Substitutions in a nanobody against a GNAT acetyltransferase

The target is a GNAT family acetyltransferase from Pseudomonadota: MLQRTPLATEAMYLMMRRVFADMGYRRYEWKCDALNAPSRAAATRLGFQFEGIFRQALVYKGRNRDTAWFSIIDAEWPALQTAFEKWLAPENFDKDGQQIRRLADFR

The starting nanobody, numbered sequentially rather than by antibody convention: QVQLQESGGGLVQPGGSLRLSCAASGFTVLDNLMYWVRQAPEKGLEWVSTIMPFSDDTYYKDSVKGRFTVSRDNAKNTLYLQMNSLKPEDAAQYYCATVIDLDDELIDYRGQGTQVTVSS

Computed backbone of the complex, before any changes:
Amino acid sequence: MLQRTPLATEAMYLMMRRVFADMGYRRYEWKCDALNAPSRAAATRLGFQFEGIFRQALVYKGRNRDTAWFSIIDAEWPALQTAFEKWLAPENFDKDGQQIRRLADFR
Amino acid sequence: QVQLQESGGGLVQPGGSLRLSCAASGFTVLDNLMYWVRQAPEKGLEWVSTIMPFSDDTYYKDSVKGRFTVSRDNAKNTLYLQMNSLKPEDAAQYYCATVIDLDDELIDYRGQGTQVTVSS
Repeated sequence: MLQRTPLATEAMYLMMRRVFADMGYRRYEWKCDALNAPSRAAATRLGFQFEGIFRQALVYKGRNRDTAWFSIIDAEWPALQTAFEKWLAPENFDKDGQQIRRLADFR
Repeated sequence: QVQLQESGGGLVQPGGSLRLSCAASGFTVLDNLMYWVRQAPEKGLEWVSTIMPFSDDTYYKDSVKGRFTVSRDNAKNTLYLQMNSLKPEDAAQYYCATVIDLDDELIDYRGQGTQVTVSS
């Protein structure tokens, strides 16, 4: 089932709030295949900063895989939290449920 | 073509256990953020658990931490949710999900869900 909804963003917001505010993490990581463009774009949209590529980091289905690494650190979370909360506010969605301003525009 | 199929739901008594499965095709579970959400009747979707790509890092909603375990089997391209010590408030339709960023908006791919009912 394919849907365009704020639910995935809200779920990630709640998870990140727990990680930084409740669990006190100093750093939170996102890793994916360096060739997985949709996953890399999602990390960037959610506010993760690209850190680099670990070349041939693992073997998967008989091929070497490079891993792209991204992170958010604790100092970045307050601004990101504000951006998520503004983006998720009802006034940021039109009558068809589409965002008015992008998440990156609040940062 | 991305597809997700949840299974393993059913009726259990309080304190019982269920293991939910989520078979995925069209993408690799290992390489993508996977999460579980649930929806009770006439309520909104509620985040339950997340497992990060290429990692054993798992995260849980407070009310299920210690009782639920998310995991994956990369060879079967399948996500699991082991639910122990089930409570009436856990009764819901459970969905597994992944995200893809299209046109600067995350798109939620999820299946039809699987019903968990806890009889008290």

All structures and binding outcomes here come from computation, not experiment.

1. Does changing the binder's D to H at position 31, M to I at 52 and D to Y at 103 hurt binding? Result: Yes, predicted binding falls sharply. In the template, our starting design, D31 forms a salt bridge with target R65, and M52 rests against target M15, Y28 and W30. The variant cannot be placed reliably, so its contacts offer no explanation.

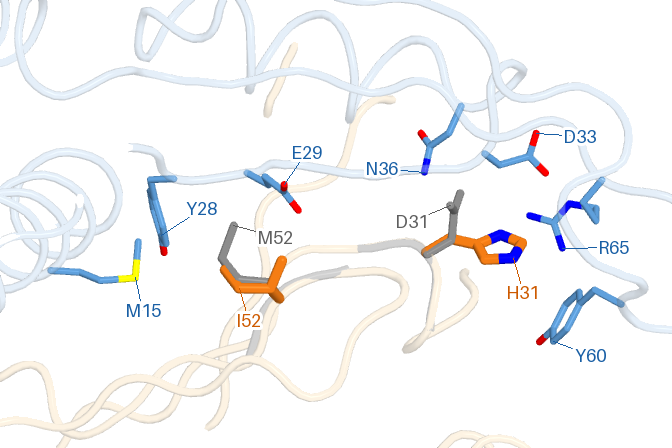
Substitutions at 31 and 52 overlaid on the template's pose near target M15 and R65, with old side chains gray, new ones orange and target residues blue. Each close-up shows one of several predicted models, with close polar atoms joined by dashes; the description keeps to bonds found in a majority of the models.

2. Would M to F at position 52 with F to D at 54 outcompete the template? Result: No, it is predicted to lose. Binder F54 lies against target K31, L58 and R65, and aspartate offers less packing surface, but the variant's placement is too uncertain to establish a cause.

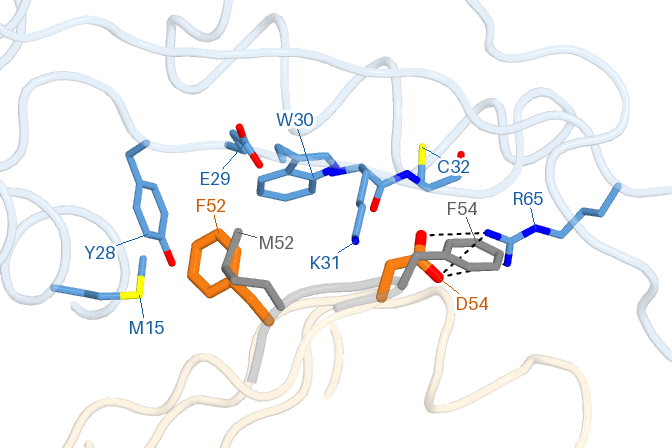
Substitutions at 52 and 54, near target Y28, W30 and K31.

3. Claim: F to M at position 54 with L to F at 106 makes a better binder. Agree or disagree? Result: Agree, predicted binding improves, and this becomes the template. Binder M54 keeps target K31, adds a backbone hydrogen bond to it, and trades target L58 and R65 for C32 and T67. Binder F106 meets target A8, A42, R45 and L46 as leucine did, perhaps filling that helical patch better. Either substitution could be responsible.

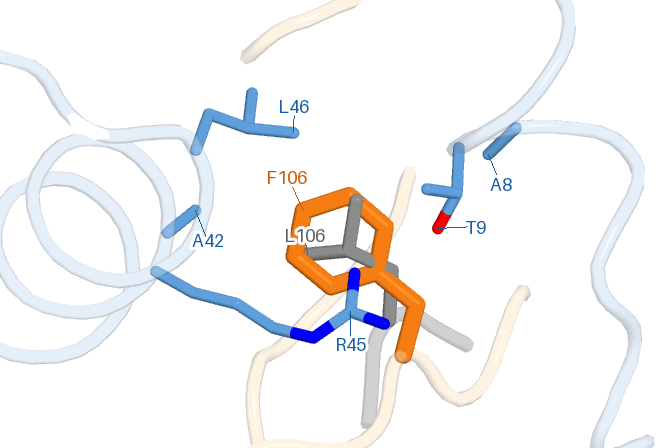
L to F at 106, near target A42, R45 and L46.

4. Is L to D at position 33 with F to D at 106 harmful or helpful? Result: Very harmful, the prediction says. Binder 33 loosens its contact with target M12 and W30, binder 106 leaves target A8, A42 and L46, and the nanobody shifts. A new salt bridge to target R45 apparently cannot replace nonpolar packing.

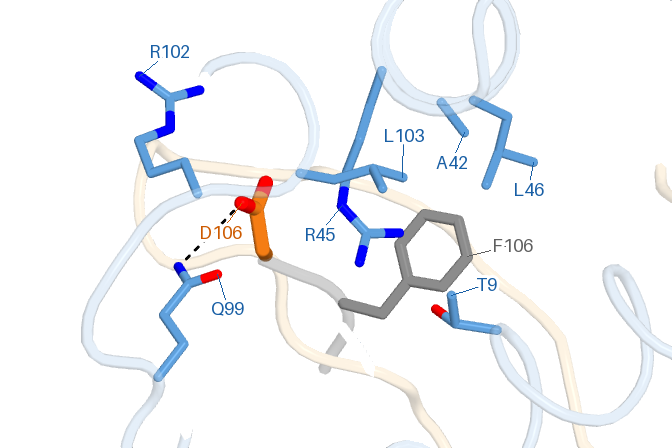
F to D at 106, near target R45 and Q99.

5. Should Y to L at position 59 with I to V at 107 weaken binding? Result: No, predicted binding is far better, and both substitutions enter the template. Binder 59 keeps target M15 and exchanges V19 and Y28 for L14 and R18, so leucine may suit this helix face. Binder V107 retains target L2 and R4 and adds Q3. Their contributions cannot be separated.

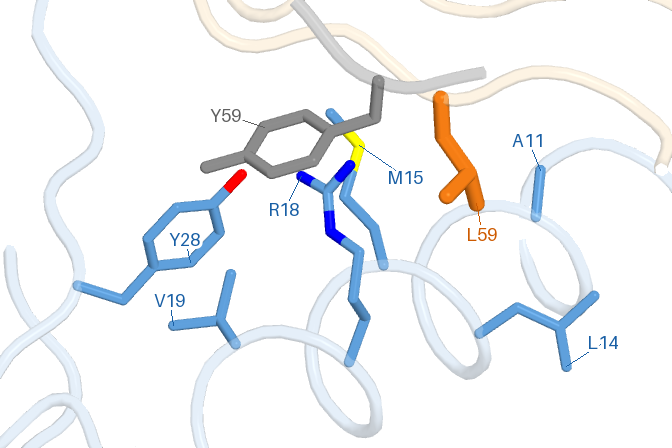
Y to L at 59, near target L14, M15 and R18.

6. Does D to T at position 57 with F to L at 106 hurt binding? Result: Yes, severely in the model. Threonine loses binder D57's salt bridge to target R18 and hydrogen bond to target Y28, while leucine no longer reaches target A8 and T9. Both losses may matter.

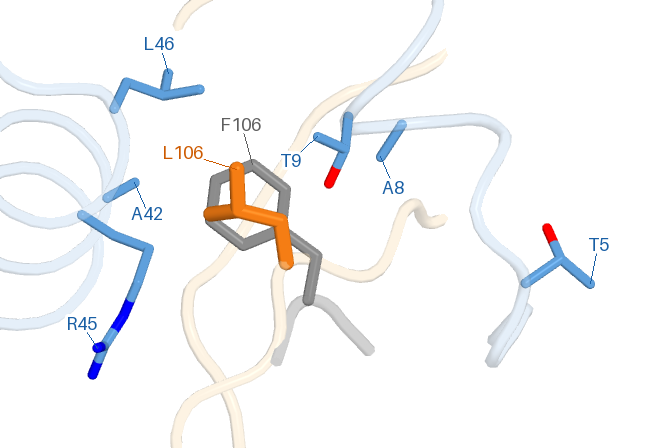
F to L at 106, near target A8, T9 and A42.

7. Would M to G at position 54, L to Y at 59 and F to L at 106 together outcompete the template? Result: No, the variant is expected to lose heavily. Glycine still bonds to target K31's backbone but has no side chain to lay against target C32 and T67. The two reversions also give up target A8, T9, L14 and R18, so the cost may be shared.

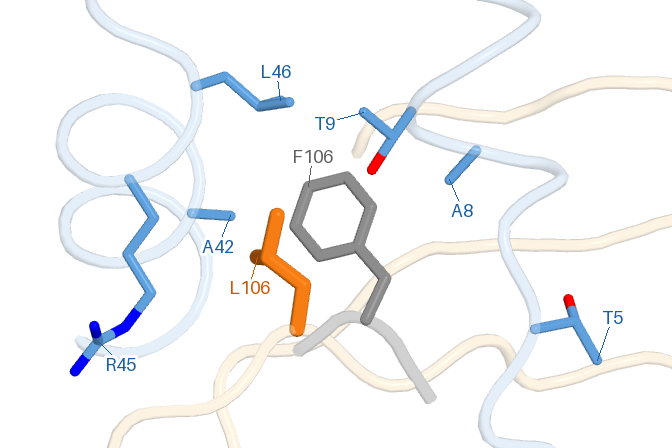
F to L at 106, near target A8, R45 and L46.

8. Claim: T to Y at position 28, P to E at 53 and L to Y at 59 improve the binder. Agree or disagree? Result: Disagree; modelled binding is worse. Binder Y28 adds target K61, but binder 53 trades packing against target W30 for a hydrogen bond to S39, and binder 59 again leaves target L14 and R18. The lost packing may outweigh the gains.

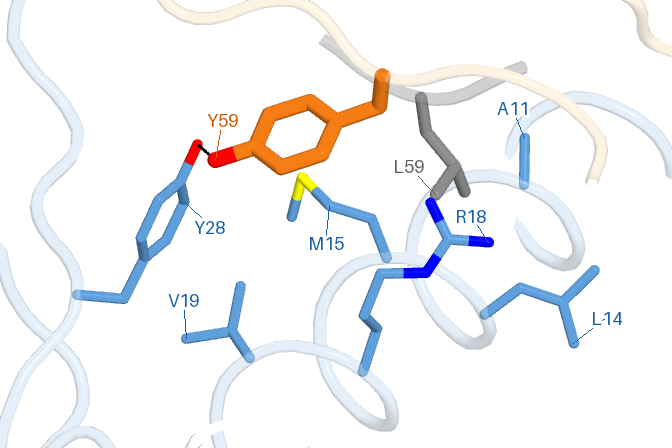
L to Y at 59, near target M15, V19 and Y28.

9. Is T to V at position 28 with M to Y at 52 harmful or helpful? Result: Strongly harmful to predicted binding. Binder 28 touches target Y60 either way. Binder Y52 gains a hydrogen bond to target Y28 but loses M12 and W30, suggesting that flexible methionine fits this nonpolar patch better than a rigid ring.

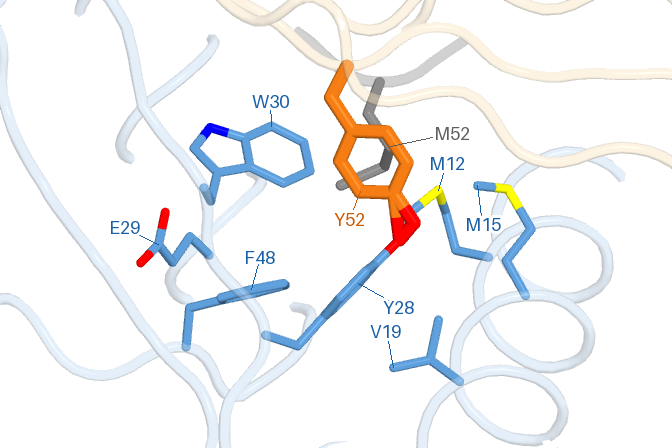
M to Y at 52, near target M12, Y28 and W30.

10. Should N to S at position 32, I to V at 100 and D to N at 108 weaken binding? Result: No, computed binding improves, and this is the new template. Binder 32 and 100 lose only marginal contacts. Binder N108 keeps its backbone pairing with target Q3 and adds a hydrogen bond to that backbone, plausibly because an amide can donate where aspartate cannot. No substitution is tested alone, however.

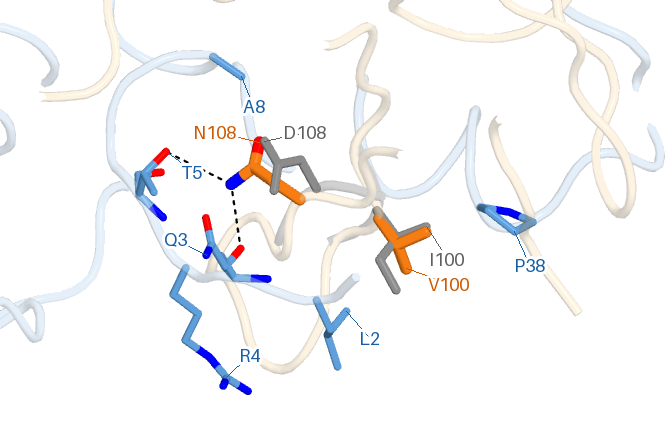
Substitutions at 100 and 108, near target P38 and Q3.

11. Does T to Y at position 50 with L to D at 59 hurt binding? Result: Yes, predicted binding weakens. Binder Y50 adds target M12 and a hydrogen bond to R18, with which binder D59 forms a salt bridge. These gains seem not to repay the loss of leucine's packing along target L14, M15 and R18.

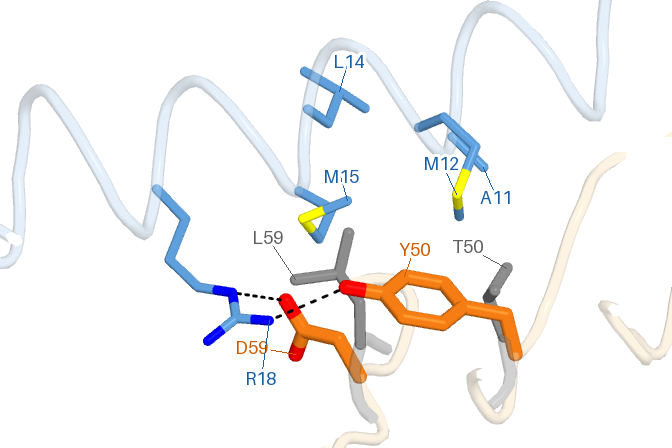
Substitutions at 50 and 59, near target M15 and R18.

12. Would T to I at position 28 with D to W at 31 outcompete the template? Result: No, the model has it losing. Binder 28 still touches target Y60. Binder W31 spreads onto target Y60 and R65 and removes a like charge beside target D33, but sacrifices the R65 salt bridge and the hydrogen bond to D33's backbone, which may be worth more.

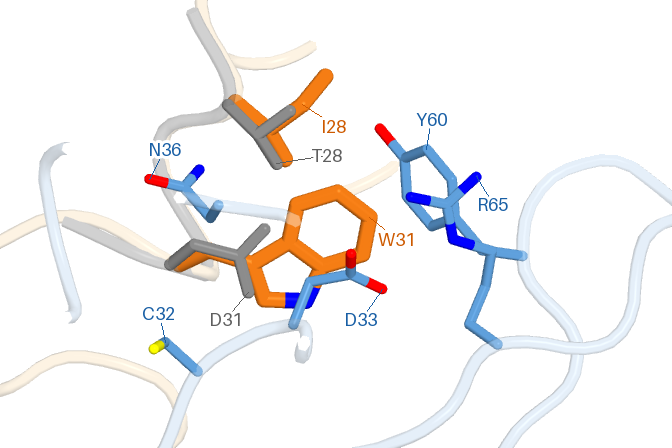
Substitutions at 28 and 31, near target D33, Y60 and R65.

13. Claim: M to D at position 54 with F to L at 106 binds better. Agree or disagree? Result: Disagree; predicted binding is much worse. Binder D54 gains a salt bridge to target R65 but leaves C32 and T67. Binder 106 keeps its partners, while binder D104 loses its salt bridge to target R45, so the damage may extend beyond the substituted sites.

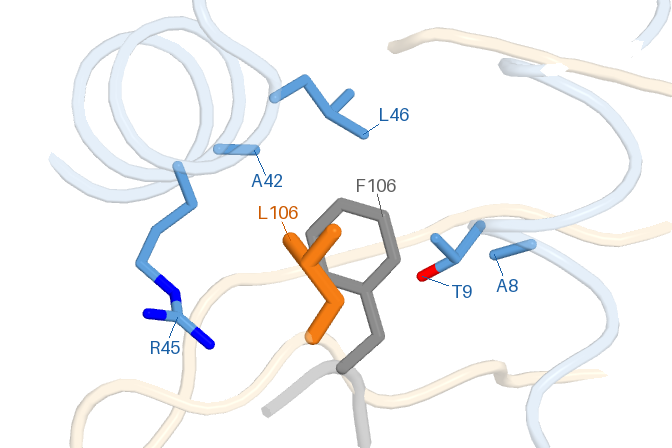
F to L at 106, near target A42, R45 and L46.

14. Is M to W at position 54 with E to W at 105 harmful or helpful? Result: Very harmful, as modelled. Binder W105 touches more surface, including target W87 and F93, but forfeits the salt bridge to target R4. Binder W54 loses target C32 and T67, and binder D57 loses its bridge to target R18. Broader contact need not mean a better fit.

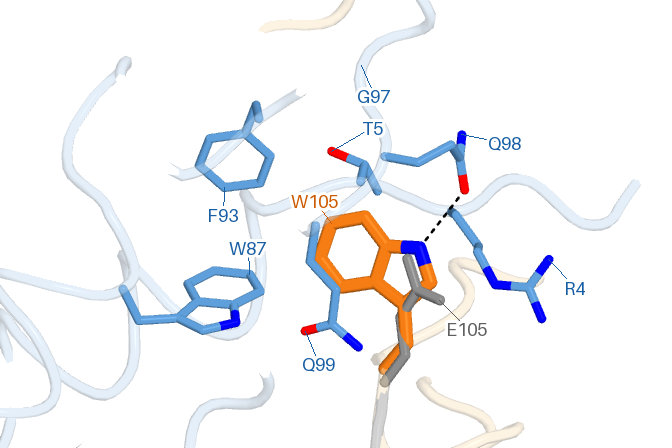
E to W at 105, near target R4, W87 and F93.

15. Should F to L at position 106 with N to D at 108 bind worse than the template? Result: Yes, that is the prediction. Binder D108 trades the extra hydrogen bond to target Q3's backbone for one to T5. Binder L106 meets the same residues as phenylalanine, perhaps less snugly. Either reversion could explain the decline.

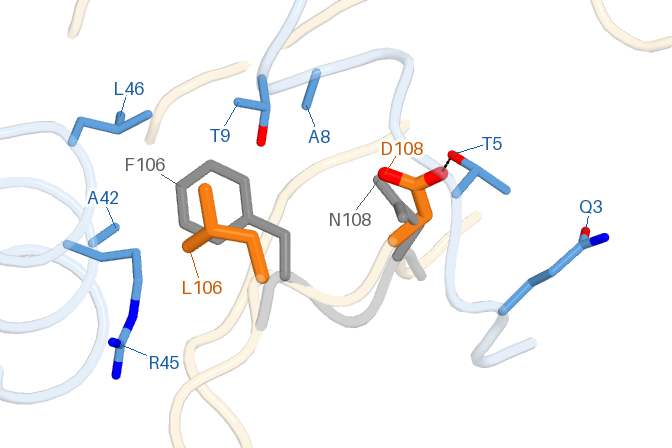
Substitutions at 106 and 108, near target Q3, T5 and R45.

16. Does Y to D at position 35 with D to F at 101 hurt binding? Result: Yes, computed binding drops steeply. Binder F101 adds target A42, but binder D35 only grazes target A8, where tyrosine sat closely. A charge beside this nonpolar surface is probably costly, and binder D31 also loses contacts with target C32 and D33.

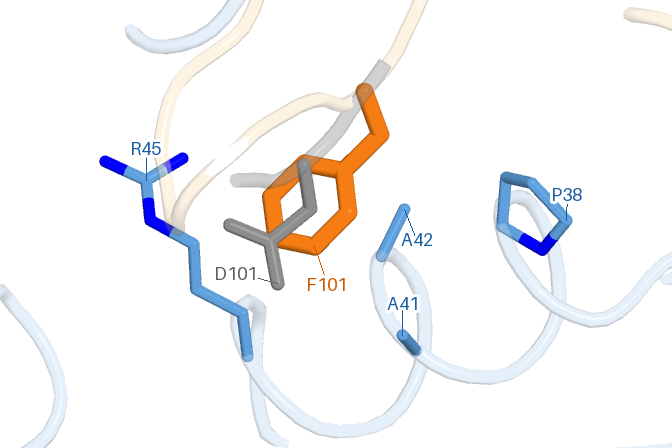
D to F at 101, near target A41, A42 and R45.

17. Would M to T at position 54 with D to N at 101 outcompete the template? Result: No, it is expected to lose. Binder T54 gains a hydrogen bond to target R65, and binder N101 one to target A41's backbone. Yet methionine's packing against target C32 and T67 disappears, as does binder D104's bridge to target R45, possibly outweighing those gains.

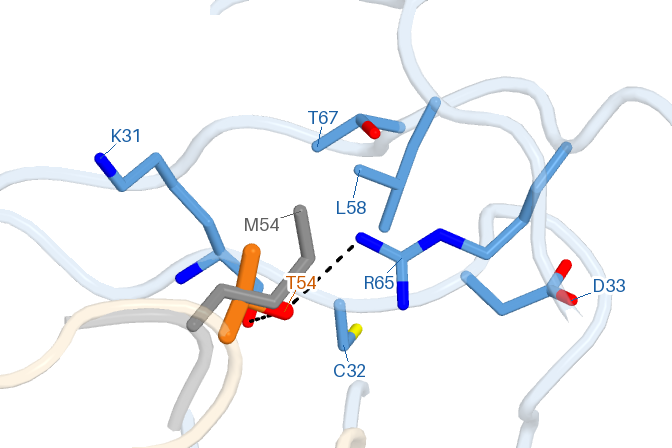
M to T at 54, near target K31, R65 and T67.

18. Claim: D to F at position 31 with Y to H at 109 improves binding. Agree or disagree? Result: Disagree; predicted binding is far worse. Binder H109 keeps target L2 and adds M1. Binder F31 lies against target L58, Y60 and R65 but, like tryptophan, cannot form aspartate's salt bridge, a plausible part of the cost.

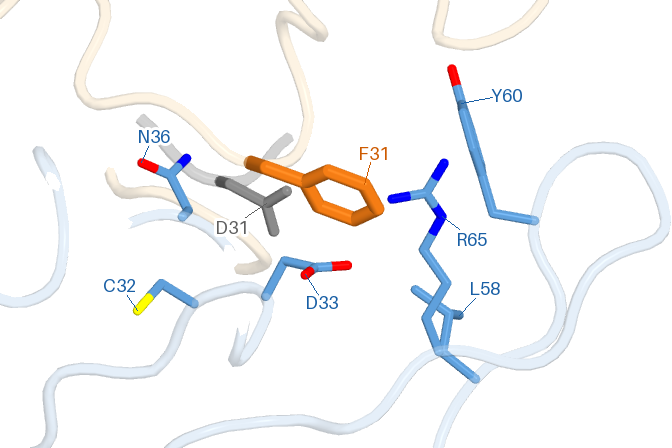
D to F at 31, near target D33, Y60 and R65.

The best design comes from trial 10, includes the substitutions of trials 3 and 5, and is predicted to bind far better than the start: QVQLQESGGGLVQPGGSLRLSCAASGFTVLDSLMYWVRQAPEKGLEWVSTIMPMSDDTLYKDSVKGRFTVSRDNAKNTLYLQMNSLKPEDAAQYYCATVVDLDDEFVNYRGQGTQVTVSS

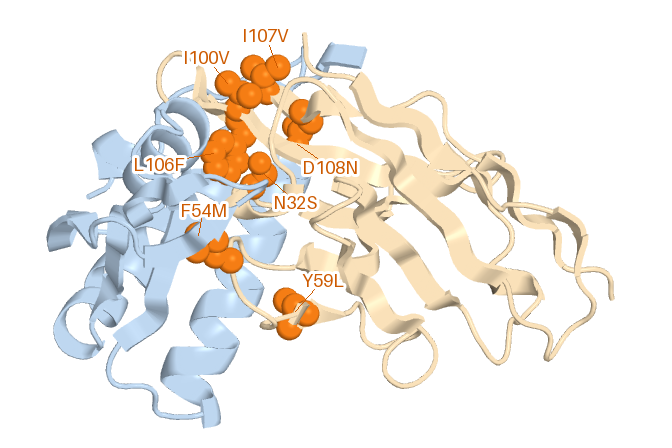
The final complex, with the target pale blue, the binder pale orange and side chains changed from the start as orange spheres.

What does this target want from a binder? Because substitutions always come in groups, each preference is an inference. The predictions favor well-fitted nonpolar side chains: methionine at binder 52 against target M12, M15, Y28 and W30; methionine at 54 against target K31, C32 and T67; leucine at 59 along target L14, M15 and R18; and phenylalanine at 106 against target A42, R45 and L46.

Around these, they favor acidic binder residues D31, D57, D104 and E105, paired respectively with target R65, R18, R45 and R4, and an amide at binder 108 to bond with target Q3's backbone. They disfavor aspartate at binder packing positions 33, 35, 54, 59 and 106, aromatic rings at 31, 52 and 54, and trading established packing for a new polar contact.